# Mutating an antibody against an AsnC family regulator

The target is an AsnC family transcriptional regulator from Chloroflexota, possibly a single domain of it.

Target sequence: MPIKAYILVETSVGQTLTVVDTIRGFEGIDIVDVVTGPYDIIAIFHAKDMTEIGTLVTEKIHNVDGVLRAVTCIATGN

Starting antibody Fv (heavy chain H: and light chain L:, each numbered sequentially): VH: EVQLQESGTELVKPGASVKISCKASGYEFTNRLMHWVKQRPEQGLEWIGYIFPDRGSAKYNEKFKVKATLTADQSSSTAYMQLNSLTSEDSAVYFCKRRINAEYYEDYWGQGTTLTVSS VL: DIELTQSPSSLSASLGGKVTITCKASQDVLYIRGWYQHKPGKGPRLLIHYGDDLQPGIPSRFRGSGSGRDYSFSISNLEGGDIATYYCLQYYTGRTFGGGTKLEIK

Folding the sequences together gives this model.
């Protein structure tokens, strides 16, 4: 079974929708929502393994202009 | 239960435009990408682009950026692709497809829309 | 854009035999995300996802493997029904199909 992760993203002022559009194009990204609270975006990501999660975060999410901070929460089941 | 129903076969003249539809059911249409793919017998498969229906944001293969315009109607759960300035090179089968659902390893395609451009 | 170079572009093999198709990416893609079978008059059919995960109902004589830039796809115990064109697909960055491999069985 694929690993399900929630990616919580804080964005620069005025950059939230641009970041949303960029993140939506990444492989394994399922849902990307703009939210209220301490973060601006919650994304659902499905990965084959922990290597893919690490690659997504370090090589893709953190390189998006307008991303200030990202936290990865691994789903532990339903 | 995911189903993608495309519009039927189109026969059009060069220079015209056509709008192909893809009606989705069985999943949350607004929050998911819809892809479009072109199939020609001797050219194989080519990715055209995708659209995210909630805001209509789309991304295109550079080859198709001028040729195709992707739109979506959330209320009818329908994605559209308009093809402009048709030539014989646009004669093909066009598929809408759901992004591969990694959670269930599912890949859903429409039945295809055959477009014939003839003078 | 990432280019996928499929080899060979066509091949001919005997019933019951084995063929191997390769797909080389122009840069590291982590995984080839799909191997598709395309028969004339039908829509494409996904056979393998994540480079090696067989789709439900696909026989185990179809296999995928590889990592980084180098991926392969094989069909063992070839049957007449395997006559098709086969494509790899990546969507690590952008969306790219390989050029296709036309399989003939004699």
């Amino acid at each position: 079974m694929p690993i399900k992760a929630y990616i919580l993203v804080e964005t620069s002022v005025g950059q939230t929708l641009t970041v949303v559009d960029t993140i939506r194009g990444f492989e394994g990204i399922d849902i990307v929502d703009v939210v209220t609270g301490p973060y601006d975006i919650i994304a659902i990501f499905h990965a084959k393994d922990m290597t893919e999660i690490g690659t997504l975060v370090t090589e893709k999410i953190h390189n998006v202009d307008g991303v200030l901070r990202a936290v990865t929460c691994i789903a532990t089941g339903n | 239960e995911v189903q993608l129903q495309e519009s039927g076969t189109e026969l059009v003249k060069p220079g015209a435009s056509v709008k192909i539809s893809c009606k989705a059911s069985g999943y949350e249409f607004t929050n998911r990408l819809m892809h479009w793919v072109k199939q020609r017998p001797e050219q194989g498969l080519e990715w055209i682009g995708y659209i995210f229906p909630d805001r209509g944001s789309a991304k295109y293969n550079e080859k198709f950026k001028v040729k195709a315009t992707l739109t979506a109607d959330q209320s009818s759960s329908t994605a559209y692709m308009q093809l402009n300035s048709l030539t014989s090179e646009d004669s093909a089968v066009y598929f809408c497809k759901r992004r591969i659902n990694a959670e269930y390893y599912e890949d859903y395609w429409g039945q295809g829309t055959t477009l014939t451009v003839s003078s | 854009d990432i280019e996928l170079t499929q080899s060979p572009s066509s091949l001919s093999a005997s019933l019951g035999g084995k063929v191997t198709i390769t797909c080389k990416a122009s840069q590291d893609v982590l995984y080839i995300r799909g191997w598709y079978q395309h028969k004339p008059g039908k829509g494409p059919r996904l056979l393998i996802h994540y480079g090696d995960d067989l789709q439900p109902g696909i026989p185990s004589r179809f296999r995928g493997s590889g990592s980084g830039r180098d991926y392969s796809f094989s069909i063992s115990n070839l049957e007449g029904g395997d006559i098709a064109t086969y494509y790899c697909l990546q969507y690590y960055t952008g969306r790219t199909f390989g050029g296709g491999t036309k399989l003939e069985i004699k």

All structures and effects described here are computational predictions of the binding interface, not measurements.

## Trial 1: H:F52->S, L:R33->I and L:Y50->F

With H:F52->S, L:R33->I and L:Y50->F, the modelled interaction gets much weaker. In the parent sequence, H:F52 in CDR-H2 packs against target R24, L:R33 in CDR-L1 forms salt bridges with target E27 and E52, and L:Y50 in CDR-L2 rests against target K48. Isoleucine cannot replace those salt bridges, which is one plausible cost. The variant has no reliable pose, so its new contacts are unknown.

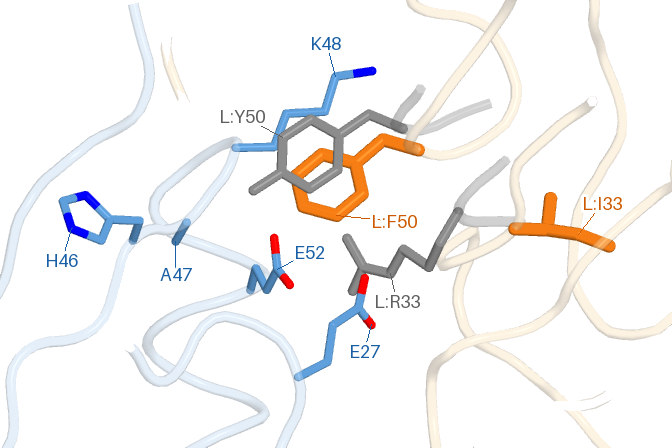
L:Y50->F and L:R33->I, overlaid on the parent pose near target E27, K48 and E52, with old side chains gray, new ones orange and target residues blue. In every panel, a dashed line is a polar contact in that particular model; the discussion ignores those that don't recur across predictions.

## Trial 2: H:R32->Y and L:R33->F

H:R32->Y and L:R33->F weaken the modelled interaction sharply. H:R32 in CDR-H1 pairs with target D30, just as L:R33 pairs with target E27 and E52. Neutral rings remove both positive charges from an acidic surface, which may explain why the antibody can no longer be placed with confidence.

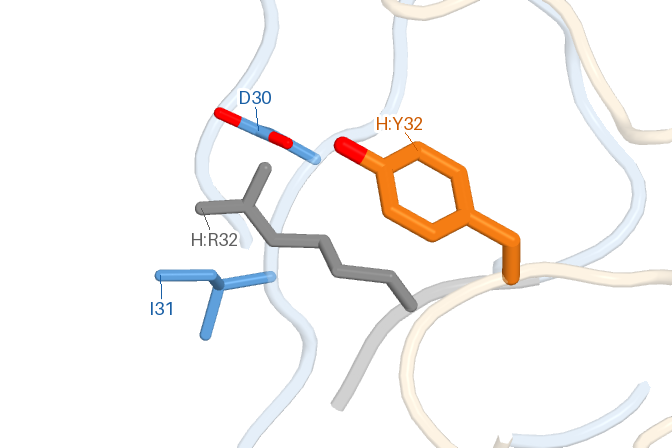
H:R32->Y beside target D30 and I31.

## Trial 3: H:F52->D

H:F52->D makes the modelled interaction stronger. Where phenylalanine only packed against target R24, aspartate forms a salt bridge with it, and nearby H:R55 gains packing against target D21. The new carboxylate also lies close to the like charge of target D21, but the attraction apparently outweighs that repulsion. This variant becomes the parent sequence.

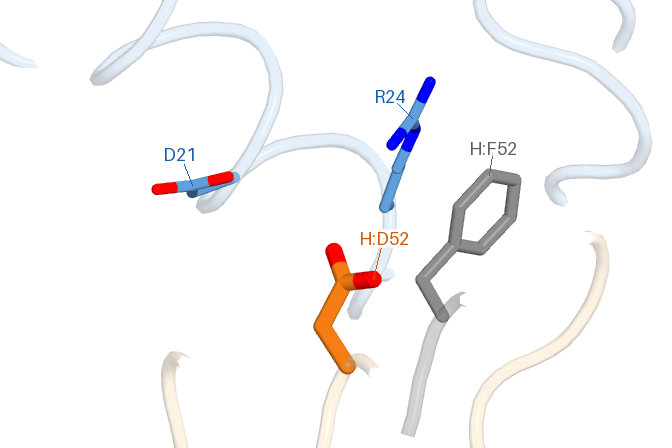
H:F52->D with target D21 and R24.

## Trial 4: H:Y104->V

After H:Y104->V, the modelled interaction is far weaker. This CDR-H3 tyrosine packs against target P2, and aromatic rings often stack well on proline. Short, branched valine may fail to reach it or may alter the loop's shape; without a dependable pose, the cause stays open.

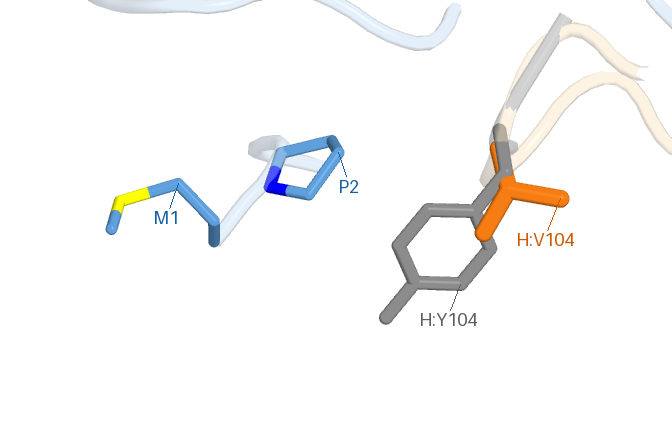
H:Y104->V near target M1 and P2.

## Trial 5: H:D52->K, L:L30->K and L:Y50->S

Combining H:D52->K, L:L30->K and L:Y50->S greatly weakens the modelled interaction, and no convincing pose emerges. Lysine at H:52 would face target R24 with a like charge in place of a salt bridge. L:L30 in CDR-L1 had packed against target E52, while L:Y50 had packed against target K48 and hydrogen-bonded to its backbone, both difficult for a small serine. Any of these changes could contribute.

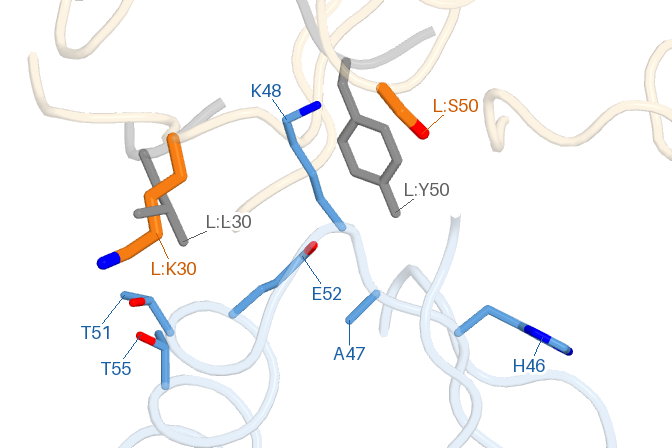
L:Y50->S and L:L30->K, overlaid on the parent pose near target K48, E52 and T55.

## Trial 6: H:L33->W

The modelled interaction becomes much weaker with H:L33->W. The CDR-H1 leucine only grazes target R24 and G25, so there is little contact to lose. Tryptophan may simply be too large for the space, although the variant's placement is too uncertain to show a clash.

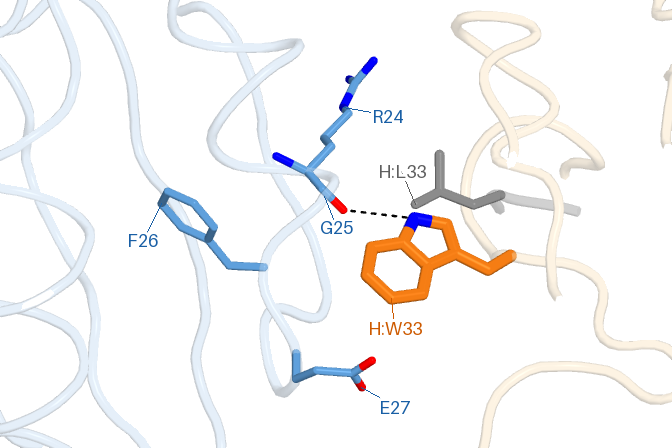
H:L33->W next to target R24, G25 and F26.

## Trial 7: H:R32->K, H:Y50->R and H:Y105->E

H:R32->K, H:Y50->R and H:Y105->E leave the modelled interaction far weaker, with no trustworthy pose. Lysine keeps the charge that paired H:R32 with target D30, but the other changes are drastic. H:Y50 in CDR-H2 loses the flat ring that lay on target G25. H:Y105 in CDR-H3 had packed against target E27 and G28 and hydrogen-bonded to the backbone of target H46; a glutamate there could be repelled by E27.

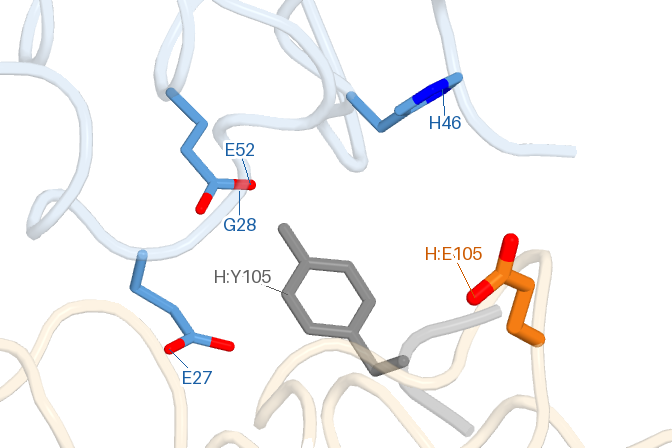
H:Y105->E, overlaid on the parent pose near target E27, G28 and H46.

## Trial 8: H:R99->A, L:R33->N and L:D52->E

A large weakening of the modelled interaction follows H:R99->A, L:R33->N and L:D52->E. H:R99 in CDR-H3 and L:R33 both form salt bridges with target E27, and neutral replacements take away both partners at once. That seems a likelier cause than lengthening L:D52, the CDR-L2 acid paired with target K48, but the pose is unresolved and the effects cannot be separated.

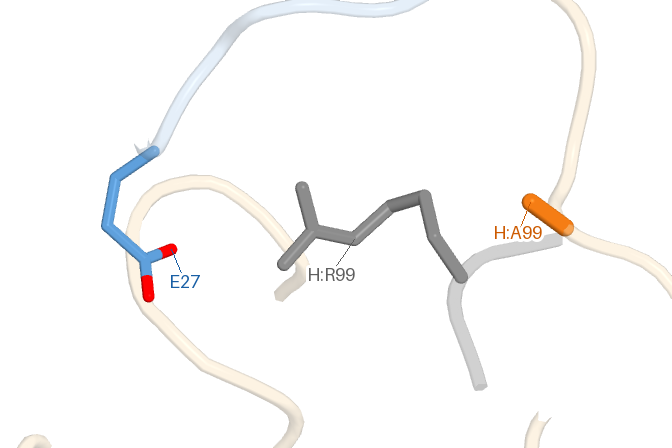
H:R99->A beside target E27.

## Trial 9: H:L33->Y and H:E103->L

With H:L33->Y and H:E103->L, the modelled interaction again gets much weaker. Like tryptophan, tyrosine may crowd the space by target R24 and G25. Leucine also replaces a polar CDR-H3 side chain that packed against target P2 and H46. Neither new residue can be located reliably.

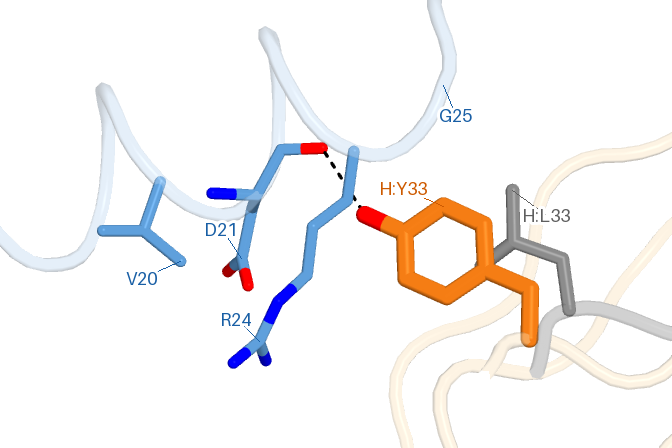
H:L33->Y near target D21, R24 and G25.

## Trial 10: H:Y104->A, L:R33->Q and L:Y50->E

Together, H:Y104->A, L:R33->Q and L:Y50->E make the modelled interaction far weaker and the pose uncertain. Alanine removes the ring on target P2, echoing trial 4, and glutamine cannot form a salt bridge with target E27. Glutamate at L:50 might attract target K48, but it gives up the tyrosine's packing and sits near acidic target E52.

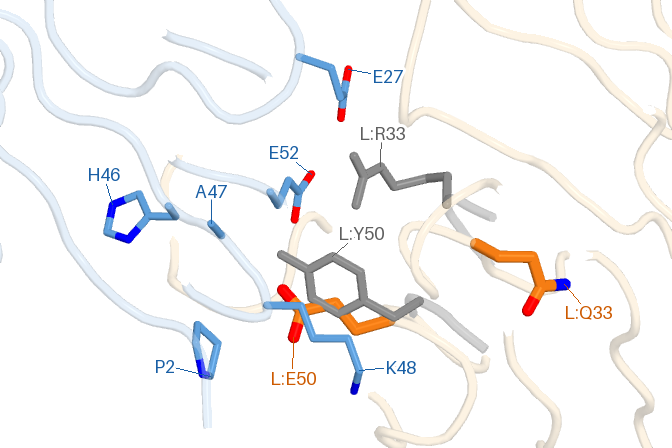
L:Y50->E and L:R33->Q, overlaid on the parent pose near target E27, K48 and E52.

## Trial 11: H:Y50->P and H:S57->L

H:Y50->P and H:S57->L weaken the modelled interaction considerably, leaving no credible pose. Both lie in CDR-H2. Proline removes the ring covering target G25 and may distort the antibody backbone. Leucine adds hydrophobic bulk where serine just brushed target D21.

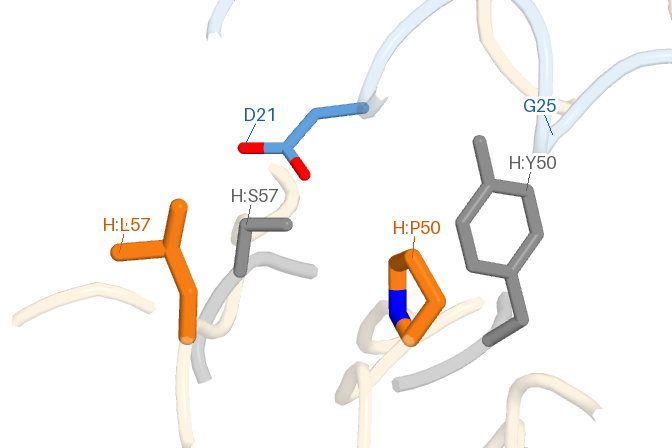
H:Y50->P and H:S57->L with target D21 and G25.

## Trial 12: H:R55->Y, H:Y105->G and L:D53->R

The modelled interaction gets much weaker under H:R55->Y, H:Y105->G and L:D53->R. Tyrosine cannot keep the salt bridge from H:R55 in CDR-H2 to target D21, and glycine strips away the side chain lying on target E27 and G28. In CDR-L2, arginine puts a like charge where L:D53 paired with target K48. These costs are inferred from the parent, since the variant's binding mode is unclear.

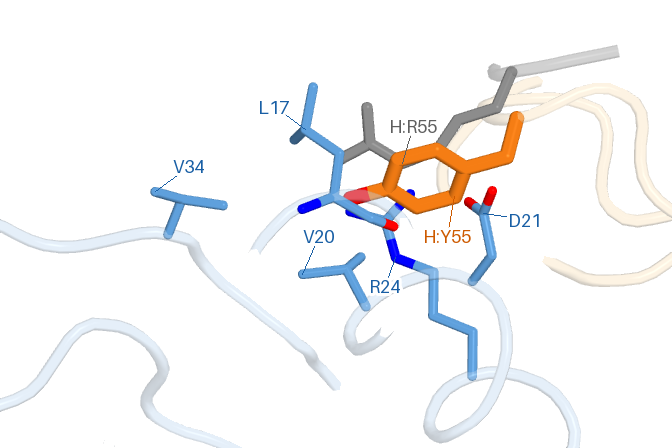
H:R55->Y, overlaid on the parent pose near target L17, D21 and R24.

## Trial 13: L:Y92->F and L:T93->D

L:Y92->F and L:T93->D, both in CDR-L3, strengthen the modelled interaction. The tyrosine packed against target T55, hydrogen-bonded to target E59 and made a backbone hydrogen bond with target K60; phenylalanine only skims all three. Neither residue at L:93 makes a steady contact. Elsewhere, H:R55 no longer lies close to the like charge of target R24, which may help, but the local contacts do not explain the gain. Both mutations enter the parent sequence.

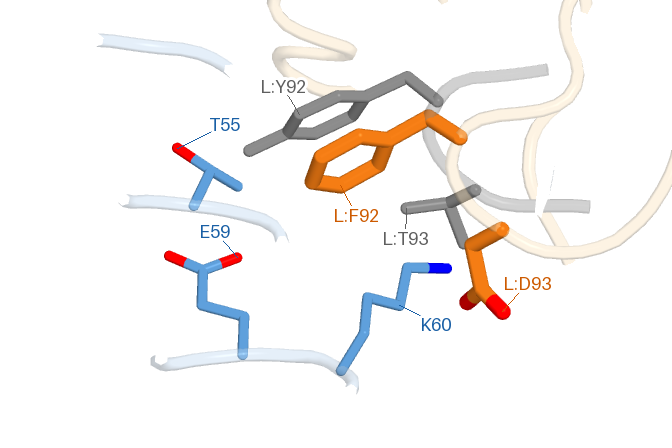
L:Y92->F and L:T93->D near target T55, E59 and K60.

## Trial 14: H:S57->A, H:R99->K and H:E106->Q

With H:S57->A, H:R99->K and H:E106->Q, the modelled interaction gets stronger. Alanine packs against target D21, which serine hardly reached. Lysine trades the salt bridge with target E27 for hydrogen bonds to the backbone of target R24, F26 and I29. Its compact ammonium group plausibly suits the carbonyls exposed where this helix ends. H:106 in CDR-H3 has no lasting target contact before or after.

The loop also rearranges its contacts: H:A102 packs on target G28 instead of D30, and H:Y105 loses its contacts with target G28 and H46. No single mutation can be credited, and all three carry forward.

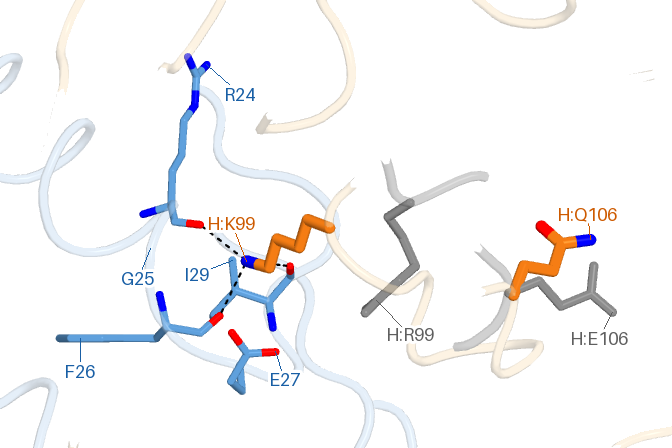
H:R99->K and H:E106->Q with target R24, F26, E27 and I29.

## Trial 15: H:R55->L, H:A102->L and H:Y105->W

H:R55->L, H:A102->L and H:Y105->W make the modelled interaction much weaker. Leucine at H:55 packs against target D21 but loses the salt bridge to it and the packing on target L17. H:A57 also loses its packing on target D21. In CDR-H3, H:L102 still rests on target G28, but its backbone hydrogen bond to target D30 is gone. Tryptophan packs more fully on target P2 than tyrosine did, which apparently cannot offset these losses.

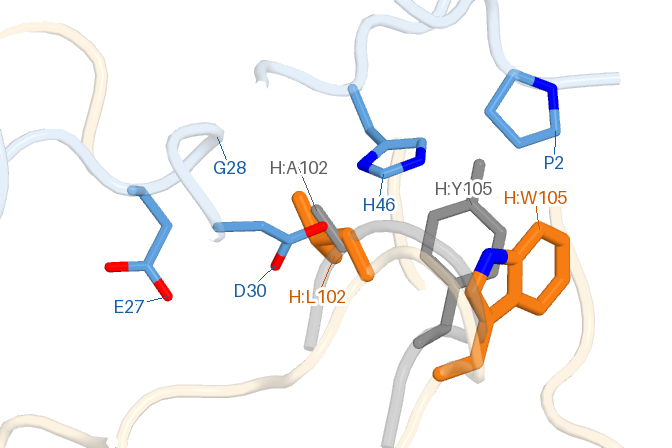
H:A102->L and H:Y105->W near target P2, G28 and D30.

## Trial 16: H:D54->E, L:D53->E and L:Y91->G

The modelled interaction grows stronger with H:D54->E, L:D53->E and L:Y91->G. Both longer acids keep their salt bridges, H:E54 in CDR-H2 with target R24 and L:E53 with target K48. Glycine in CDR-L3 gives up most of the tyrosine's contact with target E27. Meanwhile, L:R33 regains its packing and salt bridge with that glutamate, and L:Y50 regains its hydrogen bond to the backbone of target K48. Removing the ring may give the arginine room, though no variant tests this alone. All three mutations are kept.

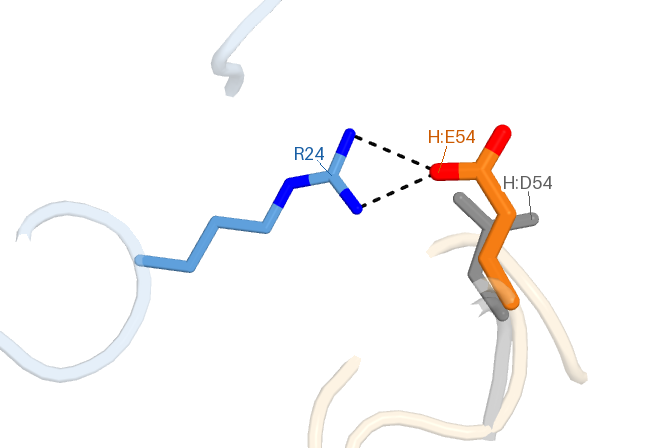
H:D54->E beside target R24.

## The resulting design

The best design combines the mutations from trials 3, 13, 14 and 16. Its modelled interaction is much stronger than the starting antibody's, and its interface is predicted with confidence.

Final sequence: VH: EVQLQESGTELVKPGASVKISCKASGYEFTNRLMHWVKQRPEQGLEWIGYIDPERGAAKYNEKFKVKATLTADQSSSTAYMQLNSLTSEDSAVYFCKRKINAEYYQDYWGQGTTLTVSS VL: DIELTQSPSSLSASLGGKVTITCKASQDVLYIRGWYQHKPGKGPRLLIHYGDELQPGIPSRFRGSGSGRDYSFSISNLEGGDIATYYCLQGFDGRTFGGGTKLEIK

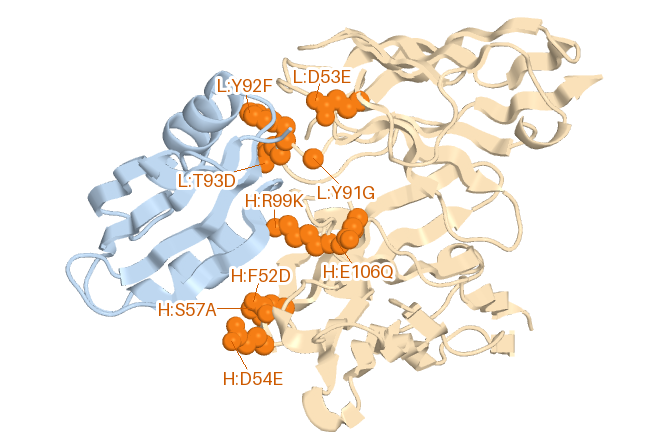
The final complex, with the target pale blue, the antibody pale orange and side chains that differ from the start as orange spheres.

## What this target wants

The predictions favor matched charges. Target R24 takes acids at H:52 and H:54, while neighbouring target D21 takes arginine at H:55. Target K48 takes acids at L:52 and L:53. Target E27 pairs with arginines at L:33 and L:95, and lysine at H:99 suits the backbone of target R24, F26 and I29.

Around these pairs, the predictions favor tyrosine at H:50 over target G25, and at L:31 and L:50 along target K48, D49 and E52. L:L30 and L:F92 pack against target T55 in the final model. Small alanines fit at H:57 and H:102, and the backbone of H:102 and H:103 hydrogen-bonds to target D30.

The clearest things to avoid, each tested alone, are tryptophan at H:33 and valine in place of H:Y104. Neutralizing L:R33 or H:R55, or reversing the charge at H:52 or L:53, also accompanies much weaker predicted binding, though only ever alongside other mutations.